Target, pyrrolidone-carboxylate peptidase from Alphaproteobacteria (possibly one domain of it): MRHTVKTILVTGFSPFPGAPVNPTEKLMRRLPKRLGRNRSGACFVFHVLPTTWAGRWQVTEKLRLEIRPDAIVHFGVDGTRRTLNIETRAVNRATRVRPDAEGHSPGRPELGSGQQRARSATLPGRALLRAAGTAGAPAALSTDAGTYLCNATLWDSLGSGIPSIFVHVPSLPRGRRDRRPPFHVIEDAAVRLLQETARRLR

Starting antibody Fv: VH: EVQLVQSGAEVKKPGASVKVSCKASGYTFTEKVMHWVRQAPGQGLEWMGRIFPDSGKTNYAQKFQGRVTMTRDTSISTAYMELSRLRSDDTAVYYCARSILDYWGQGTLVTVSS VL: QSVLTQPPSVSEAPRQRVTISCSGSSSDFESGFFHWYQQLPGKAPKLLIYYNFLRAAGVSDRFSGSKSGTSASLAISGLQSEDEADYYCAAVDHSKAATVFGGGTKLTVL

A model of the two together, with the target as the first chain:
């Protein structure tokens, strides 16, 4: 009988043009305190990815190789969202009209050179959606992670064969009439989602 | 093979201007930001600014704002840094470096002496 | 005014391990990505470590990087005489869209 602790790699992103405050960066700092050791038999490893085309791939690839995680959950901000969106699909496109945080653009409009046009998430999106909902977070499934760094990151992790999913979070509310979820709701939802991920790896 | 080749050493008098060039090869020039960094004799590295070659947009270190101008010519994959109203403490080696400063030019010594 | 502080010099015997620190003055460096450069006398700087812990191509695995909070460290194990150089850390200050260098550390191998 194997007594291995499952390891879950969890990532967020640093600030970038259009998101000078990235709640997923704060999330990576706060979640270790909320997710106690050996809970559900899982070890969570948290990292913030650079918001650059080359750097997000290089850092994530290194982390996958060193940690050898059993699952990967990526978090990213999308200011166009009003809810948490659990992304179930990545596409083989890289926008060349939106430079990254260091002003760089991808060399080609496609992430991979093969015939594959899309990759499906390999963690159970519906179960994770339900788990996030138990924290009272407004959440939905999505098949459109865009064609920028978030989509590219999910695409690469799915290509590794490690069970992976991406969670888009909305920008934090700006003032009392903004109905987007406050940070503590996002944090609670992430805790529940990650606990469910750990439960599913057993 | 990425290469950044800079223009040759220059001697200038106080009050003059200098323009250093940096010719890039081995990659797509417009995809990577270009930085300028200087190093006075016996001193550390000092960031001067950067240029985004696709748009021509720049960010300058506050210390050099108003004296430095960074430009580029995308047709010849060349970046330029011009520093005006030179004074003796501008004597330094000036480097171009791309992206996360992963490749550096050979450096250009600019000497400012009366 | 963001500052990265390095010790001016460190020294250690051959085959030993040395650590060079880089301390950020601002909480903004909590989210920072640190890069490390080696500068041999009379030469341009050379990238060693990027994004806190990635090794540049051709750099020996004797070099490693790490980050904790607003501080970063470069470790060099199995010290050799050719490691004698100046070492610089760098990070981006996002609020000013500027790169900040540490003051540099001269490494001497005794």
């Amino acid at each position: 009988m194997r007594h291995t602790v499952k390891t879950i790699l969890v990532t967020g992103f640093s600030p970038f043009p259009g998101a000078p405050v990235n709640p997923t960066e704060k999330l990576m700092r706060r979640l270790p305190k909320r997710l106690g050791r050996n809970r559900s038999g899982a070890c969570f490893v948290f990292h913030v990815l650079p918001t650059t085309w080359a750097g997000r791939w290089q850092v994530t690839e290194k982390l996958r190789l060193e940690i050898r995680p059993d699952a990967i959950v990526h978090f990213g901000v999308d200011g166009t969202r009003r809810t948490l969106n659990i992304e179930t699909r990545a596409v083989n496109r890289a926008t060349r009209v939106r430079p990254d945080a260091e002003g760089h653009s991808p060399g080609r409009p496609e992430l991979g050179s093969g015939q594959q046009r899309a990759r499906s998430a390999t963690l159970p999106g519906r179960a994770l959606l339900r788990a996030a909902g138990t924290a009272g977070a407004p959440a939905a499934l999505s098949t459109d992670a865009g064609t920028y760094l978030c989509n590219a990151t999910l695409w690469d992790s799915l290509g590794s064969g490690i069970p992976s999913i991406f969670v888009h979070v909305p920008s934090l509310p700006r003032g009392r009439r903004d109905r987007r979820p406050p940070f503590h709701v996002i944090e609670d939802a992430a805790v529940r989602l990650l606990q469910e991920t750990a439960r599913r790896l057993r | 093979e990425v290469q950044l080749v800079q223009s040759g050493a220059e001697v200038k008098k106080p009050g003059a201007s200098v323009k250093v060039s940096c010719k890039a090869s081995g990659y797509t020039f417009t995809e990577k930001v270009m930085h300028w960094v200087r190093q006075a004799p016996g001193q550390g590295l000092e960031w001067m600014g950067r240029i985004f070659p696709d748009s021509g947009k720049t960010n300058y270190a506050q210390k050099f704002q108003g004296r430095v101008t960074m430009t580029r010519d995308t047709s010849i994959s060349t970046a330029y840094m011009e520093l005006s109203r030179l004074r003796s403490d501008d004597t330094a080696v000036y480097y171009c470096a791309r992206s996360i400063l992963d490749y550096w030019g050979q450096g250009t010594l600019v000497t400012v002496s009366s | 005014q963001s500052v990265l502080t390095q010790p001016p010099s460190v020294s250690e015997a051959p085959r030993q391990r040395v650590t060079i620190s880089c301390s950020g003055s601002s909480s903004d460096f909590e989210s920072g990505f640190f890069h490390w450069y080696q500068q041999l006398p009379g030469k341009a700087p050379k990238l060693l470590i990027y994004y806190n812990f990635l090794r540049a191509a051709g750099v020996s695995d004797r070099f490693s990087g790490s980050k904790s909070g607003t501080s970063a460290s470069l470790a060099i194990s199995g010290l050799q005489s050719e490691d004698e150089a100046d070492y610089y850390c760098a990070a981006v200050d996002h609020s000013k869209a500027a790169t900040v260098f540490g003051g540099g550390t001269k490494l001497t191998v005794l």

The site combines helical target residues (E25, G55, Q58, V59, K62, L63), a strand (H47 to L49) and loops around P15, P50, R96 and A101 to P106. The antibody's light chain (LC) initially faces mainly the strand and helices, and its heavy chain (HC) faces R96, G103 and H104. Antibody residues carry a chain prefix and are numbered sequentially along each chain; unprefixed residues belong to the target.

All structures and binding effects described here are computed, and none has been measured. Each step modifies the baseline, meaning the best design up to that point.

Step 1, LC S31->Y + LC F33->G, underperforms the baseline in silico by a wide margin. In the baseline, both residues lie in CDR-L1, with LC S31 against E25 and the LC F33 ring against S14, V48, L49 and P50. The variant cannot be placed reliably. Glycine removes a broad hydrophobic contact and tyrosine may crowd a small space, but their effects cannot be separated.

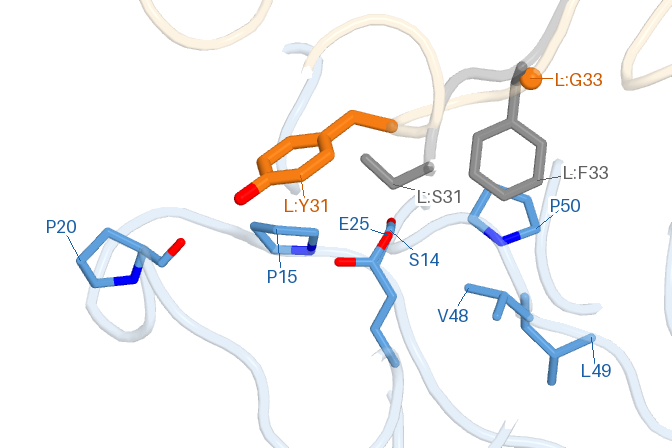
LC S31->Y + LC F33->G, overlaid on the earlier pose near E25 and V48 to P50, with old side chains gray, new ones orange and target residues blue. Throughout, dashed lines are the polar contacts of just the one model drawn; the discussion ignores those that don't recur across predictions.

Step 2, HC E31->D + LC Y51->F, also falls far short in silico and yields no dependable pose. HC E31 in CDR-H1 forms a salt bridge with R96, which the shorter aspartate may struggle to reach. LC Y51 in CDR-L2 rests on P50, G55 and V59 and hydrogen-bonds to T52 and E102. Phenylalanine keeps the ring but lacks the hydroxyl, a plausible cost that this pair does not isolate.

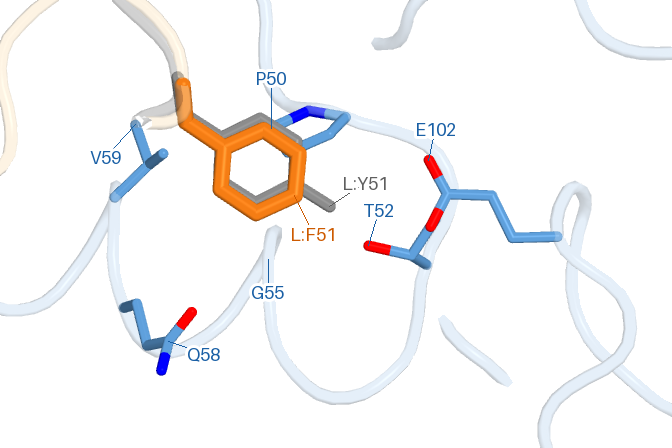
LC Y51->F near P50, T52, G55, V59 and E102.

With LC F33->Y + LC F53->Y, step 3 underperforms heavily in silico. The original rings cover largely nonpolar surfaces, LC F33 around L49 and P50, and LC F53 in CDR-L2 along K62 and L63. The variant's binding mode is uncertain. An added hydroxyl needs room and a polar partner, and either site may fail to provide them.

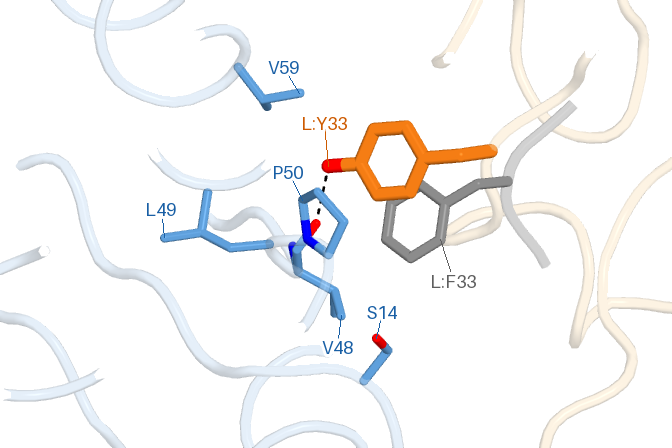
LC F33->Y near S14, V48, L49 and P50.

Step 4 combines HC S99->N + LC F53->Y and strongly underperforms in silico, again without a credible placement. HC S99 in CDR-H3 hydrogen-bonds to H104, and the longer asparagine may not fit that geometry. Tyrosine at LC 53, beside K62 and L63, has now appeared in two poor variants, although never alone.

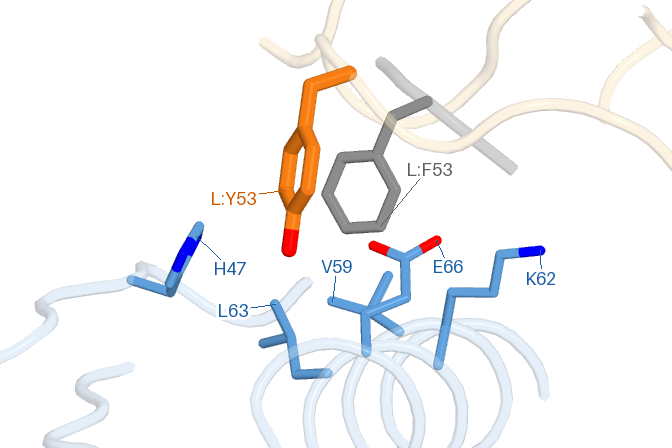
LC F53->Y near H47, V59, K62 and L63.

In step 5, HC F52->Y + LC F33->N greatly underperforms the baseline in silico. Tyrosine at HC 52 in CDR-H2 preserves the contact with G103. Asparagine at LC 33 still touches P50 but gives up S14, V48 and L49. This points to the smaller, polar LC side chain as the likelier cause, though both substitutions could contribute.

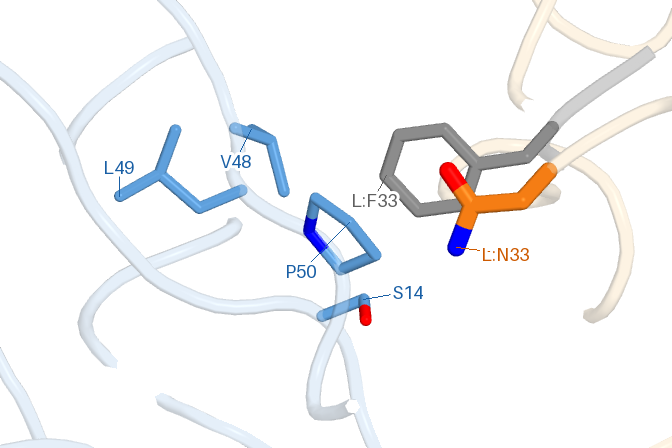
LC F33->N near S14, V48, L49 and P50.

Step 6 introduces LC Y50->P + LC L54->Y, which underperforms severely in silico. The framework residue LC Y50 leans on Q58, while LC L54 in CDR-L2 fits against Q58, V59 and K62 on the same helix. No trustworthy complex emerges. Proline may distort the backbone leading into CDR-L2, and tyrosine may be too bulky for the leucine's place.

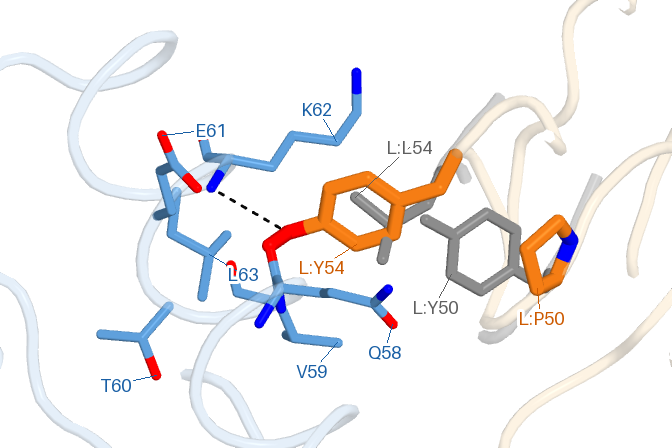
LC Y50->P + LC L54->Y near Q58, V59 and K62.

The single substitution of step 7, LC Y51->I, underperforms by a large margin in silico and leaves the pose unresolved. Isoleucine is hydrophobic, but it offers neither a flat ring for P50, G55 and V59 nor a hydroxyl for T52 and E102. Together with step 2, this suggests that hydrophobicity alone is insufficient here.

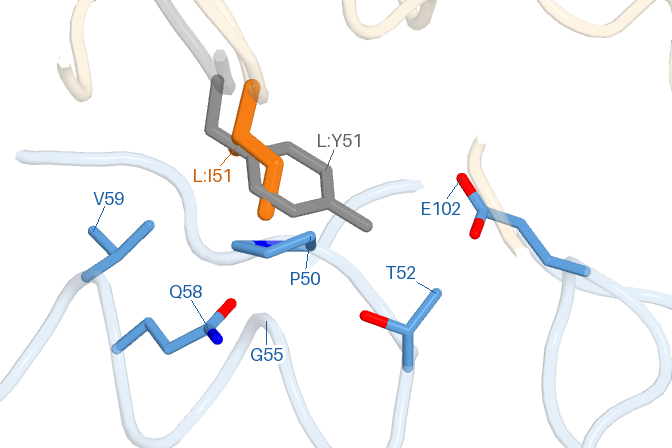
LC Y51->I near P50, T52, G55, V59 and E102.

Step 8, HC E31->P + LC A97->L, outperforms the baseline in silico. HC P31 gives up the R96 salt bridge and instead lies against S105, with a hydrogen bond between their backbones. In CDR-L3, LC A97 has no persistent target contact, whereas the longer leucine reaches P17, a suitable nonpolar partner. HC V33 also gains contact with G103, and LC S31 with P15. Neither substitution can be credited alone, but the salt bridge appears dispensable. Both are carried forward.

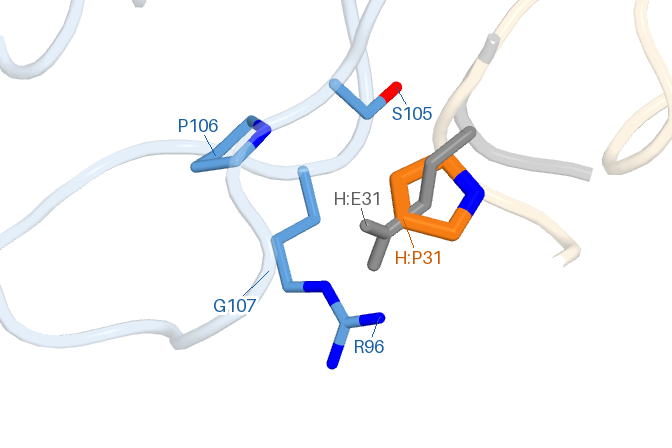
HC E31->P near R96, S105 and P106.

In step 9, HC S99->T + LC S95->A outperforms that new baseline in silico. Threonine at HC 99 stays against H104 but loses the serine's hydrogen bond. LC 95 in CDR-L3, previously without a stable contact, now meets P15 and F16, whose nonpolar rings plausibly suit alanine better than serine.

The surrounding interface shifts as well. HC V33 gains contact with E102, and LC H94 touches A101 and hydrogen-bonds to E102. Meanwhile HC P31 loses its hydrogen bond and packing with S105, and LC F33 leaves V48. The gain belongs to the pair, and both substitutions enter the baseline.

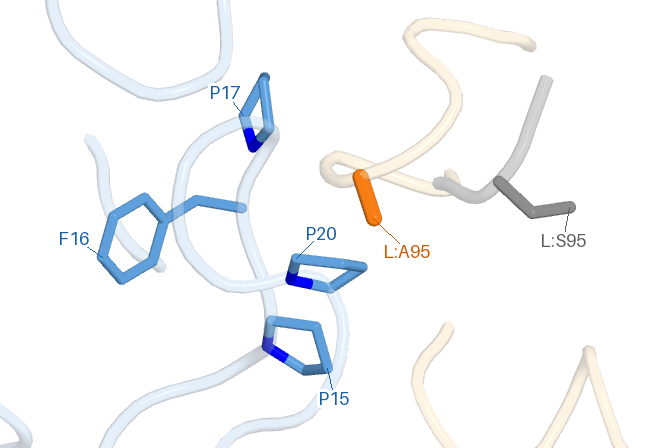
LC S95->A near P15, F16 and P17, with the earlier binder overlaid on the new pose.

Step 10, LC F53->M + LC L54->K, markedly underperforms in silico, with no reliable docking. In the current baseline, LC F53 covers V59, K62 and L63, and LC L54 covers Q58, V59 and K62. Methionine trades a rigid ring for a flexible chain. Lysine would add positive charge near K62, which already lies close to LC R55. Either could unsettle the contact with the helix.

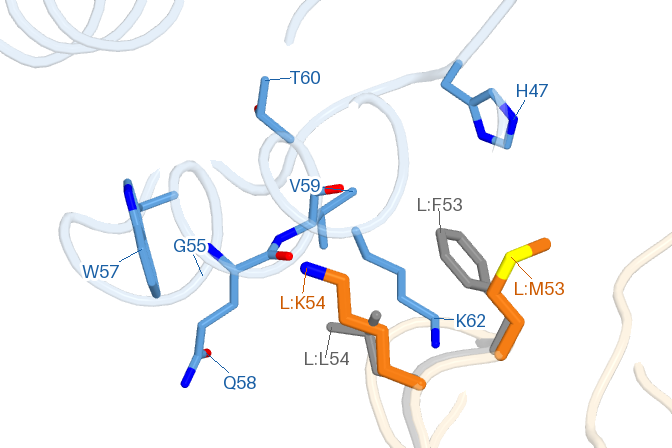
LC F53->M + LC L54->K, overlaid on the earlier pose near Q58, V59 and K62.

At the same positions, step 11 makes LC F53->L + LC L54->N and underperforms sharply in silico. The pose is again uncertain. Leucine keeps LC 53 nonpolar but offers less surface than the ring, while asparagine puts a polar amide where LC L54 meets V59. Reduced hydrophobic coverage of the helix is a reasonable explanation.

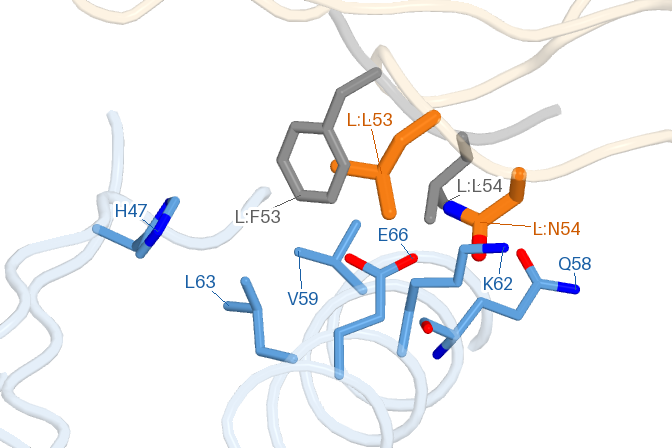
LC F53->L + LC L54->N near Q58, V59, K62 and L63.

Step 12 makes only LC F53->G, and the result greatly underperforms in silico. Contacts with V59, K62 and L63 disappear, and the glycine forms no lasting replacement. This isolates LC 53 as important, probably through the ring's packing, although added backbone flexibility could also matter.

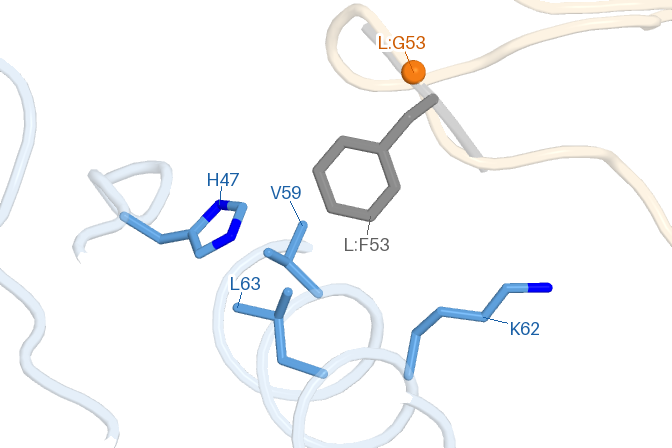
LC F53->G near H47, V59, K62 and L63.

For step 13, LC L54->S + LC L97->Y, the in silico result is far below the baseline, and no convincing complex forms. Serine is probably too small and polar to replace leucine against Q58, V59 and K62. Tyrosine may overfill the space where LC L97 now meets P17 and A101. The loss cannot be assigned to either one.

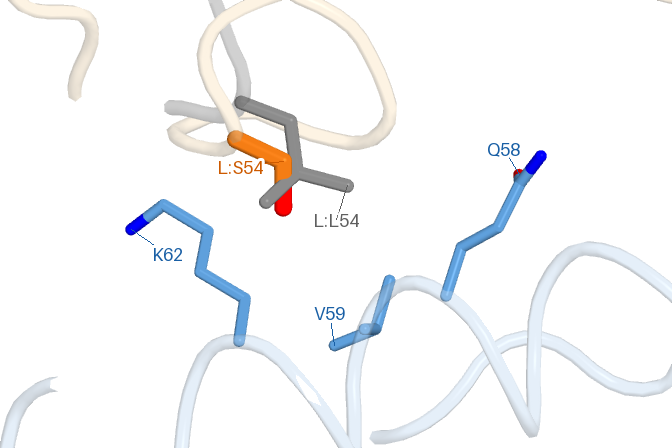
LC L54->S near Q58, V59 and K62.

Step 14, HC P31->K, outperforms the baseline in silico and is retained. The proline only grazes H104 and S105, whereas the lysine hydrogen-bonds to S105. It also brings a positive charge close to R96, which would normally be unfavorable. The hydrogen bond may outweigh that repulsion, but the contacts do not fully explain the gain.

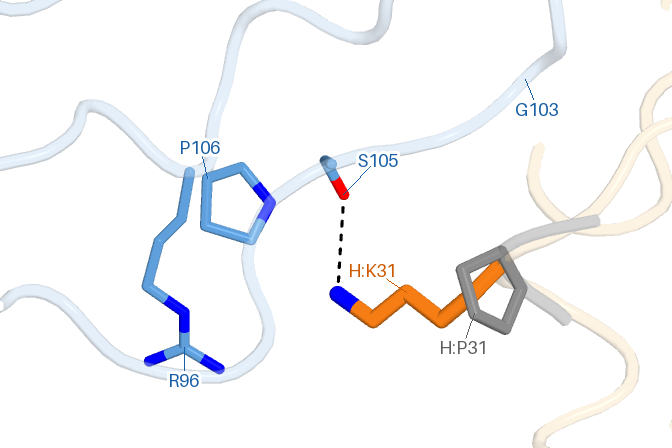
HC P31->K near R96, G103, S105 and P106.

The best design overall comes from step 14. It differs from the start by HC E31->K + HC S99->T + LC S95->A + LC A97->L, far outperforms it in silico, and has a confidently predicted interface.

Final sequence: VH: EVQLVQSGAEVKKPGASVKVSCKASGYTFTKKVMHWVRQAPGQGLEWMGRIFPDSGKTNYAQKFQGRVTMTRDTSISTAYMELSRLRSDDTAVYYCARTILDYWGQGTLVTVSS VL: QSVLTQPPSVSEAPRQRVTISCSGSSSDFESGFFHWYQQLPGKAPKLLIYYNFLRAAGVSDRFSGSKSGTSASLAISGLQSEDEADYYCAAVDHAKLATVFGGGTKLTVL

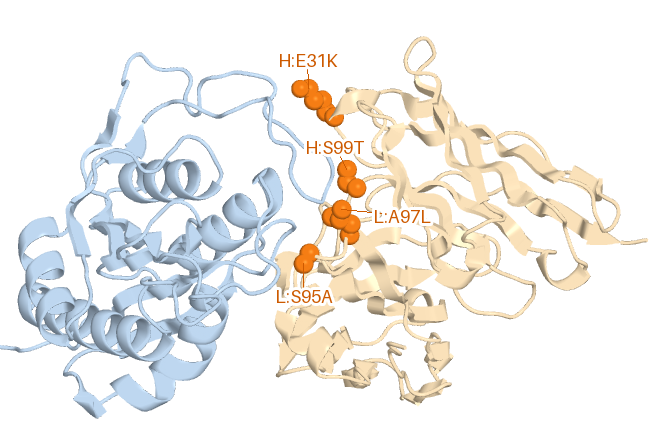
The final complex, with the target pale blue, the binder pale orange and side chains that differ from the start shown as orange spheres.

The predictions favor an aromatic and aliphatic LC core against the target's strand and the G55 to L63 helix. The clearest cases are LC Y51, with its ring on P50, G55 and V59 and its hydrogen bonds to T52 and E102, and LC F53 on V59, K62 and L63. Paired substitutions also support keeping LC F33 on S14, L49 and P50, and LC Y50 and LC L54 along the helix. Shrinking these residues or adding polarity or bulk is best avoided, since even conservative replacements appear only in variants with much poorer predicted binding.

Around this core, the predictions favor nonpolar CDR-L3 side chains, a small LC A95 on P15 and F16 and a larger LC L97 on P17 and A101. On the HC, they favor a hydrogen-bonding lysine at position 31 facing S105, with no need for an acidic partner for R96. In the final model, HC V33, HC R50 and HC F52 hold the A101 to G103 loop through backbone hydrogen bonds and packing. HC T99 accompanies an improvement but has no persistent contact in that model, so its own contribution remains uncertain.